The target is a DUF2914 domain-containing protein from Alteromonadaceae.

Target sequence: MRDLFKFIVNSVFIYTLLSLQLAHADIARSQLTSAIEAREPTDDLTDFVQGKAGEITTVYFFNHVTKMNGQTVVHKWFLNGEEKAVVQLPIGSDNWRTYSSKRLNSVLQGQWEVQVWVNNEQRQAHRFTFEIRD

Starting nanobody, numbered sequentially along the chain: QVKLEESGGGLVQAGGSLRLSCAASGSTIGRNDVGWFRQAPGKEREFVADINSGGSEIYYADSVKGRFTIYRDNYKNTVYLQMNSLKPEDTAVYYCNAGQETDTGEYWGQGTQVTVSS

Structure prediction before any mutation:
Amino acid sequence: MRDLFKFIVNSVFIYTLLSLQLAHADIARSQLTSAIEAREPTDDLTDFVQGKAGEITTVYFFNHVTKMNGQTVVHKWFLNGEEKAVVQLPIGSDNWRTYSSKRLNSVLQGQWEVQVWVNNEQRQAHRFTFEIRD
Amino acid sequence: QVKLEESGGGLVQAGGSLRLSCAASGSTIGRNDVGWFRQAPGKEREFVADINSGGSEIYYADSVKGRFTIYRDNYKNTVYLQMNSLKPEDTAVYYCNAGQETDTGEYWGQGTQVTVSS
Repeated sequence: MRDLFKFIVNSVFIYTLLSLQLAHADIARSQLTSAIEAREPTDDLTDFVQGKAGEITTVYFFNHVTKMNGQTVVHKWFLNGEEKAVVQLPIGSDNWRTYSSKRLNSVLQGQWEVQVWVNNEQRQAHRFTFEIRD
Repeated sequence: QVKLEESGGGLVQAGGSLRLSCAASGSTIGRNDVGWFRQAPGKEREFVADINSGGSEIYYADSVKGRFTIYRDNYKNTVYLQMNSLKPEDTAVYYCNAGQETDTGEYWGQGTQVTVSS
């Protein structure tokens, strides 16, 4: 009786720990930024990006991920609903910072979306508008 | 650091062709996205064409689409702009620009003059 109870309690505890570990494997931070310095974003552009016709405006979509060692984060970039890029971002530790970038020129104005995918499952989407202002 | 030098400009008659080169030194251009811009006298600089590091994404301004072709030769560490069916409106100083993958800096060449006579 006592040994069976300990076994059941230990099994439930192990199962619960595994469930908590899987639930904590996620994207801790996500941020659209104009620059990455020392592997950190320098600002938060949020949902609006303004450029100039004679310049390239580069944006970075940053993720800080935890408990994802050996997995791959995929960024899918869309302009006005059309897929423009798919970027594979392999994760090399359980505390990892990564990003992909997009060079925005004047013909790429419109409604952008960056989707974050893990294991063929969309986990996040970040939308922003890009326009040229003269 | 990357240094860019444009070449291949000159005087050409309308309907003619030129090929501009954007040669890099000091580092490989193969990890960079590269674009071409132009500035006519009294006008603001405008976008012409862009090619990503892998060569799979290519963009053109509407004014040059179908006439200009951007391509890269990473063996020669160079990006080219083939300009066909040139018009007087294409007269400008042409600049190349490269964006670094791991840095916020941009690099610009000093420009090459293209003059299209009627």

Every structure and binding outcome here is a prediction, and nothing has been measured.

What does D50A+T102I do to the nanobody, whose D50 in CDR2 forms a salt bridge with target R103 and whose T102 in CDR3 grazes target Y99? The variant ranks worse than the start and has no reliable pose. Alanine cannot pair with arginine, a plausible cause, though T102I may contribute.

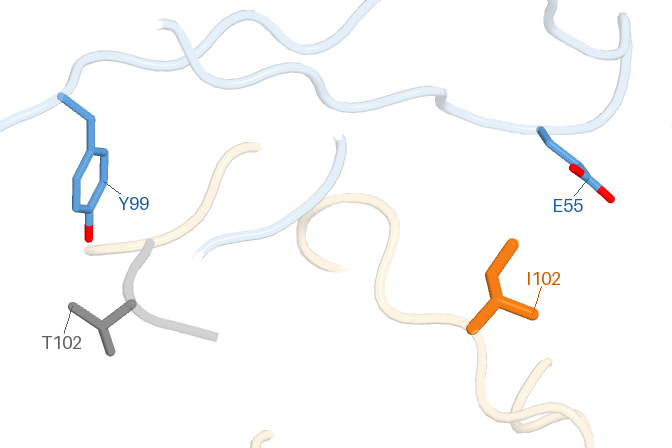
T102I is overlaid on the earlier pose near target E55 and Y99, with the old side chain gray, the new one orange and target residues blue. Each close-up shows one of several predicted models, with close polar atoms joined by dashes; the text counts only contacts that most of the models share.

How does D103P fare, given that the binder's D103 in CDR3 makes a backbone hydrogen bond to target Y60? Predicted affinity increases greatly, making this the best design so far. The proline has no lasting contact, but neighboring binder T104 gains a hydrogen bond to the backbone of target I36. Proline restricts backbone motion and may favor a useful loop shape.

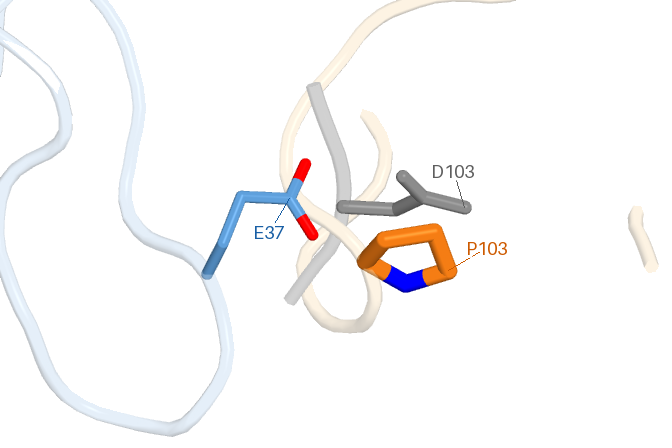
D103P is shown with target E37.

With that proline carried forward, what comes of R31K+D33W+I58T, where only D33 in CDR1 has a steady contact, against target R103? The variant is expected to be a weaker binder. Tryptophan still lies against the arginine and binder Y59 gains a hydrogen bond to target K102, but contacts with target E55 and I36 are lost. The bulky ring may shift the fit, although it is not tested alone.

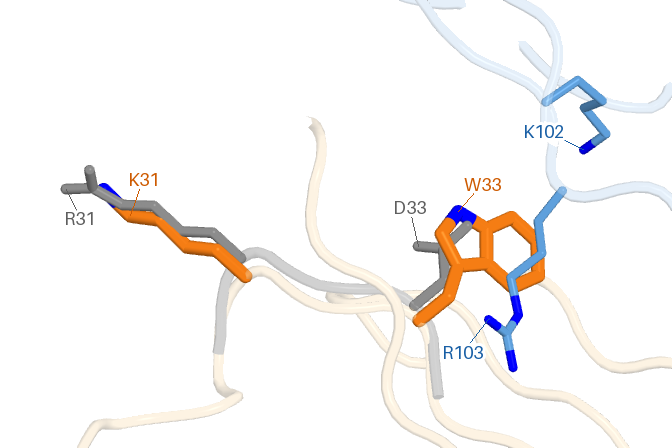
D33W and R31K are shown with target K102 and R103.

What about Y59N+P103T, which replaces a CDR2 tyrosine resting on target V107 and L108, along with the new proline? It ranks far worse, and its placement is uncertain. Asparagine offers the hydrophobic pair little surface and threonine may loosen CDR3, so either could be responsible.

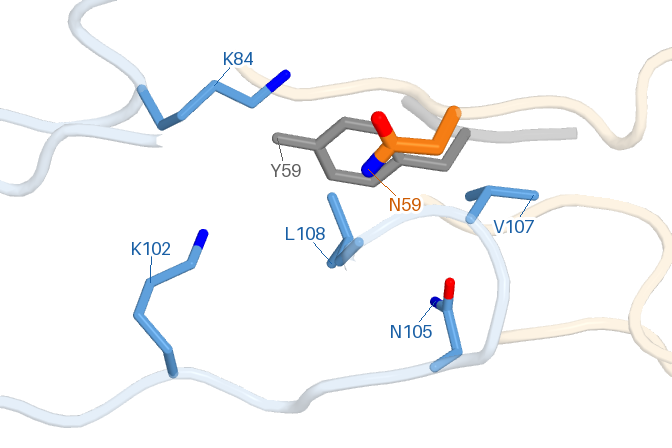
Y59N is shown with target K84, K102, N105, V107 and L108.

G35 in CDR1 brushes target R103, and E106 in CDR3 brushes target I56, so what follows from G35S+E106V? Predicted affinity stays about level, and neither mutation is kept. Serine hydrogen-bonds to the arginine, valine has no steady partner, and binder T104 leaves target I36. Gains and losses may cancel.

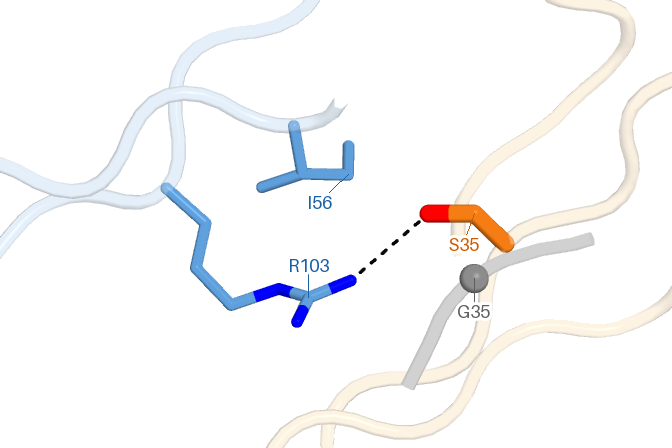
G35S is shown with target I56 and R103.

How does E57H+Y59G compare, when E57 in CDR2 forms a salt bridge with target K102 and Y59 covers target V107 and L108? The modelled interface deteriorates sharply, leaving no dependable pose. Histidine lacks the negative charge and glycine has no side chain, which probably removes two neighboring supports at once.

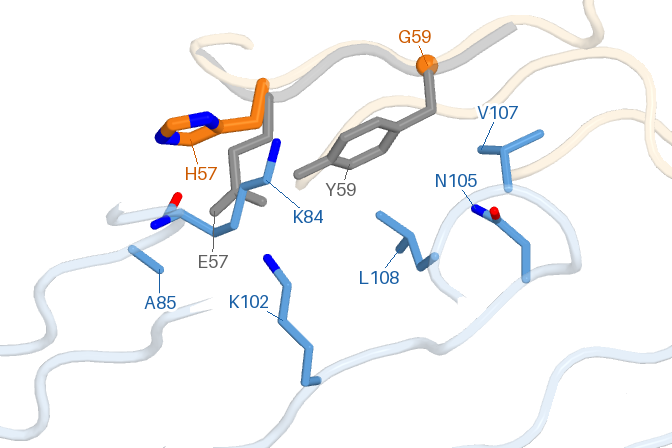
E57H and Y59G are overlaid on the earlier pose with target K84, A85, K102, N105, V107 and L108.

What is the effect of D33S+G105S, with D33 lying against target R103 and G105 in CDR3 skimming target Y60? The ranking hardly moves, and the best design so far stands. S33 still meets the arginine, while S105 has no steady contact. CDR3 gains hydrogen bonds to target Y60 and Y99 as others to target G54 and I36 disappear. A charge at binder position 33 appears dispensable.

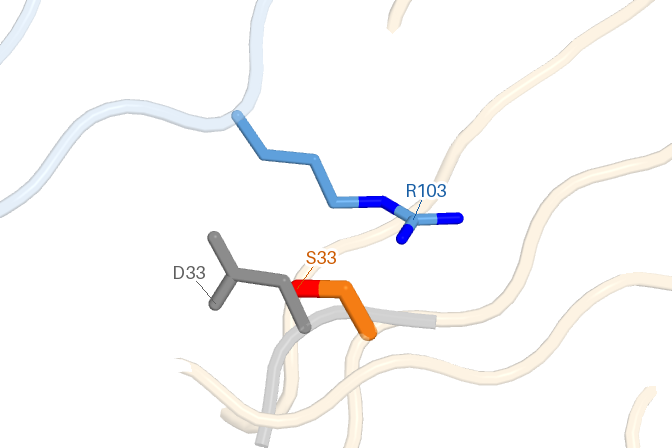
D33S is shown with target R103.

Y59V+A98D+E106I changes the tyrosine on target V107 and L108, plus two CDR3 residues that lightly touch target R103 and I56, respectively. Where does it rank? It ranks far worse, with no trustworthy pose. Valine is hydrophobic but may be too short to replace the ring, and the other mutations could also be at fault.

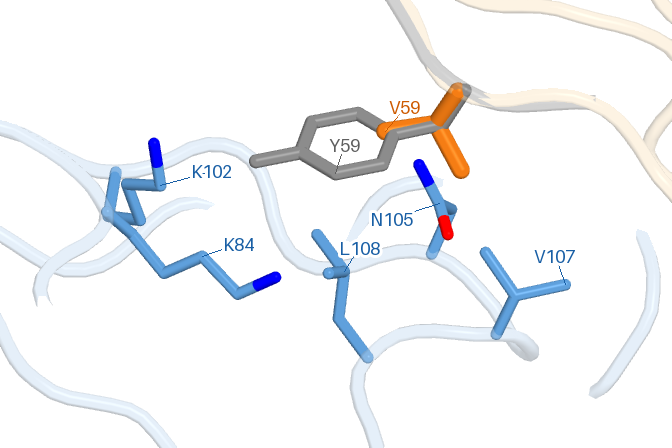
Y59V is overlaid on the earlier pose with target K84, K102, N105, V107 and L108.

What happens when Y59E alone replaces that tyrosine on target V107 and L108? Predicted affinity decreases. Glutamate forms a salt bridge with target K84 and still reaches target L108, but the contact with target V107 goes, as does the hydrogen bond to target I36. An exposed ion pair apparently does not repay the loss of aromatic packing.

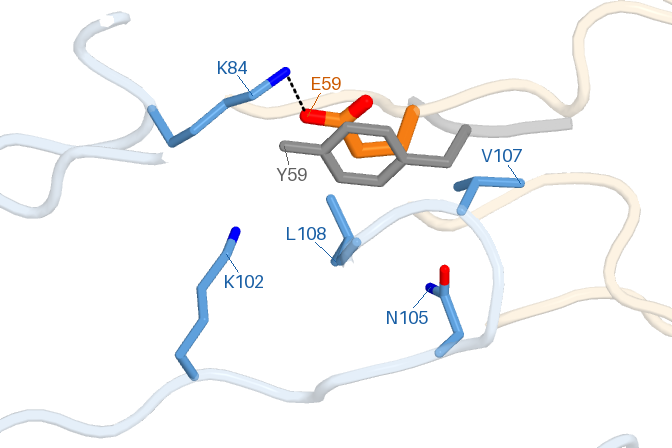
Y59E is shown with target K84, K102, N105, V107 and L108.

How does V34T+G99D+Q100F turn out, when V34 in CDR1 and G99 in CDR3 only graze target R103, and Q100 grazes target Y60? The modelled interface improves, and all three mutations join the best design so far. D99 lies against the arginine and forms a salt bridge with it, while T34 remains peripheral and F100 has no steady partner. That pairing is the likeliest reason, though it is not isolated. Binder T104 loses its contacts with target I36 and Y60, so these seem inessential.

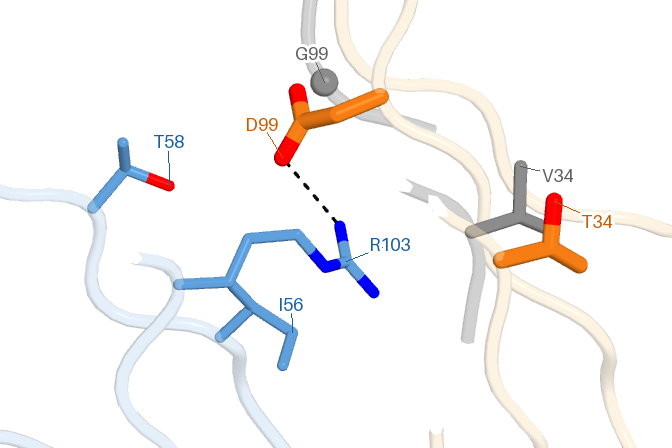
G99D and V34T are shown with target I56, T58 and R103.

What does G35Y+E57L do at the glycine beside target R103 and the glutamate paired with target K102? The variant is expected to be a much weaker binder, and no convincing pose emerges. Leucine cannot form the salt bridge, and tyrosine may crowd a spot that tolerated serine.

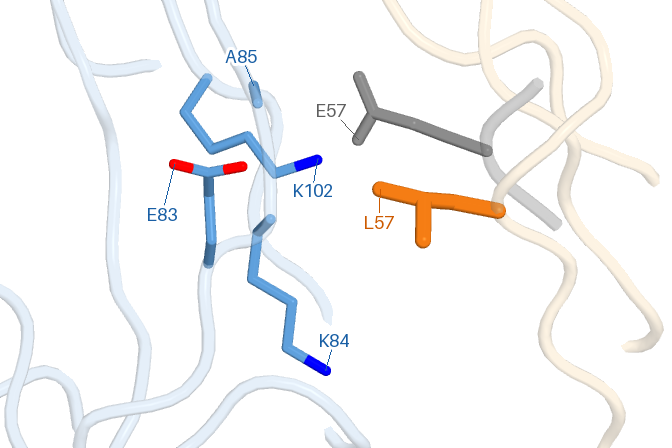
E57L is shown with target E83, K84, A85 and K102.

D33 lies against target R103 and D50 forms a salt bridge with it, so how does D33I+D50Q fare? It ranks far worse and cannot be placed with confidence. Since an uncharged serine was tolerated at position 33, suspicion falls on the lost charge at 50, though isoleucine's bulk may also matter.

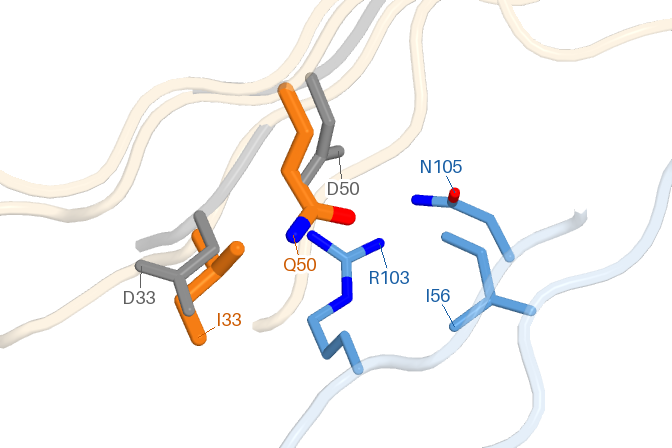
D50Q and D33I are shown with target I56, R103 and N105.

What results from A98N+D99E, where A98 skims target R103 and D99 forms a salt bridge with it? Predicted affinity decreases. Glutamate keeps the bridge and adds a hydrogen bond to target T58, while N98 has no steady contact. The contacts do not explain the decline.

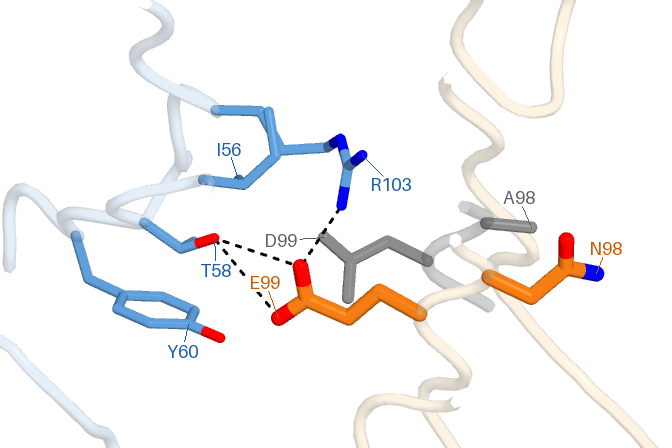
D99E and A98N are shown with target I56, T58, Y60 and R103.

How does N32F+E106L compare, given that N32 in CDR1 has no lasting contact and E106 just reaches target I56? This variant is expected to be a stronger binder and becomes the best design so far. F32 has no steady contact either, L106 brushes target I56 and R103, and binder D99 gains a hydrogen bond to target T58. Leucine may suit the neighboring isoleucine, but the benefit could be indirect and belongs to the pair.

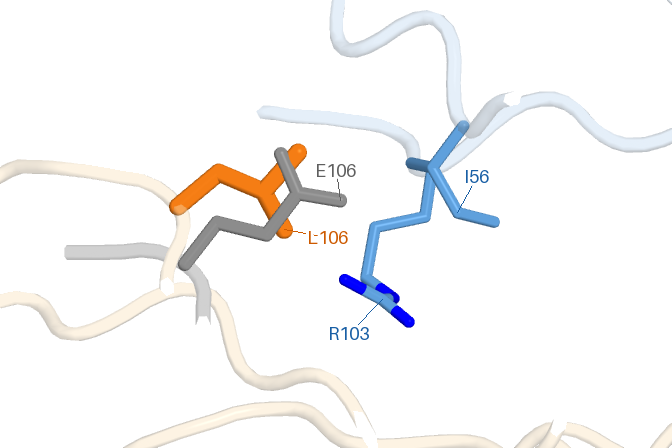
E106L is shown with target I56 and R103.

T34V+D99G+P103D restores three starting residues. What happens, given that T34 grazes target R103, D99 engages target R103 and T58, and P103 has no steady partner? The modelled interface deteriorates greatly. V34 and G99 only brush the arginine, and binder D103 makes glancing contacts. New contacts with target I56, S101 and V107 do not compensate. Losing the proline and the interactions at 99 probably accounts for the drop.

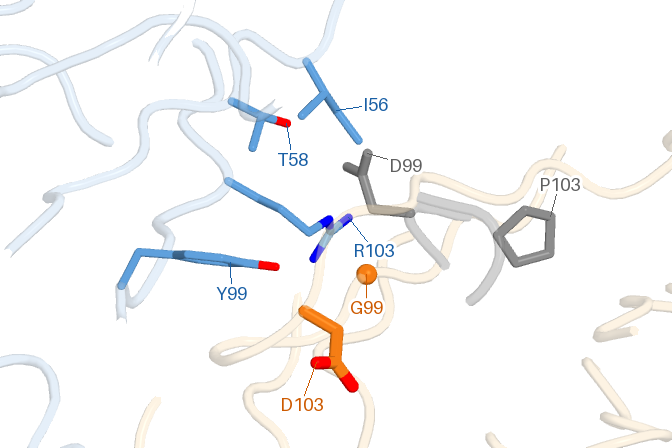
D99G and P103D are shown with target I56, T58, Y99 and R103.

Where does T34N+E57D+Y59D land, with T34 near target R103, E57 paired with target K102 and Y59 on target L108? It ranks worse. N34 stays peripheral and D57 keeps the bridge, while D59 pairs with target K84 and K102 and touches target V107 and L108. As with Y59E, extra salt bridges seem a poor substitute for the ring, though the other mutations may share the cost.

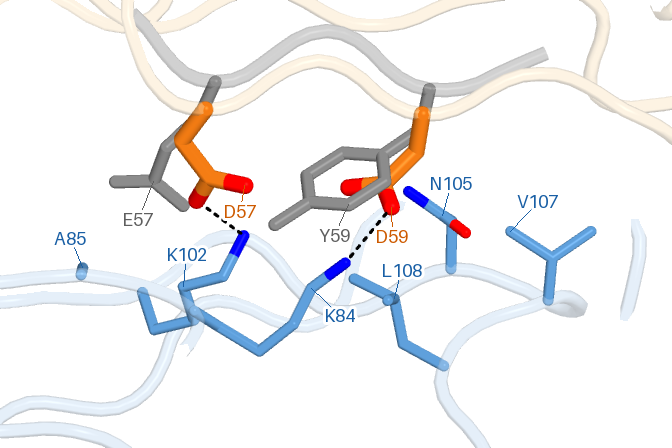
Y59D and E57D are shown with target K84, A85, K102, N105, V107 and L108.

What does D99Q do to the residue that forms a salt bridge with target R103 and a hydrogen bond with target T58? Predicted affinity is essentially unchanged, and aspartate stays. Glutamine lies against both target residues and hydrogen-bonds to each, suggesting that a well-placed polar group can serve here without a charge.

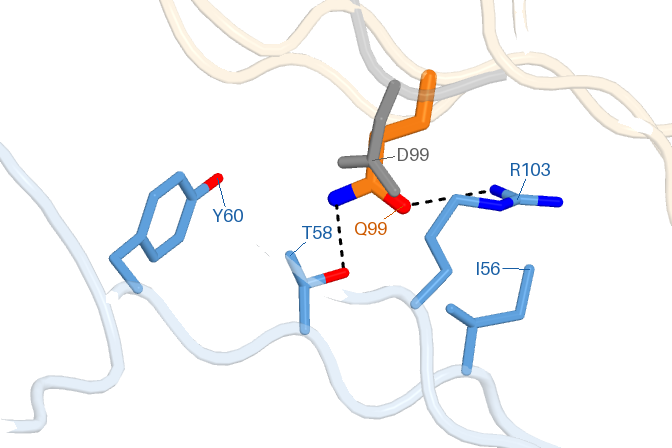
D99Q is shown with target I56, T58, Y60 and R103.

The best design overall carries N32F+V34T+G99D+Q100F+D103P+E106L. It ranks far better than the start, and its interface is predicted with confidence.

Final sequence: QVKLEESGGGLVQAGGSLRLSCAASGSTIGRFDTGWFRQAPGKEREFVADINSGGSEIYYADSVKGRFTIYRDNYKNTVYLQMNSLKPEDTAVYYCNADFETPTGLYWGQGTQVTVSS

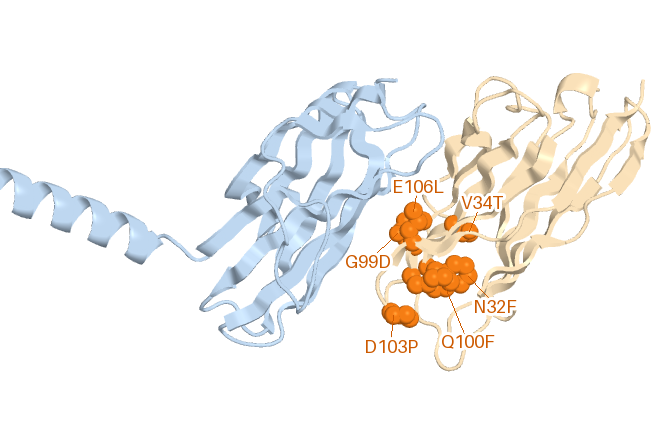
The final complex shows the target in pale blue and the binder in pale orange, with side chains that differ from the start as orange spheres.

The predictions favor a binder that surrounds target R103, using an acid at position 50, a hydrogen bond from N97, a small polar residue at 33, and aspartate or glutamine at 99, which also reaches target T58. They favor an acid at binder 57 for target K102 and tyrosine at 59 beside target L108. The binder's framework supplies the rest: F37 rests on target G54, E55 and I56, F47 rests on target N105 and V107, and R45 hydrogen-bonds to the backbone of target G54, although none of these three is varied. Proline at binder 103 gives the clearest single predicted gain, despite having no steady contact.

The predictions argue against trading Y59 for an acid, even one that adds salt bridges. Variants that remove the charge at binder 50 or 57, or put bulky side chains at 33 or 35, also rank worse, though that evidence comes only from combined mutations.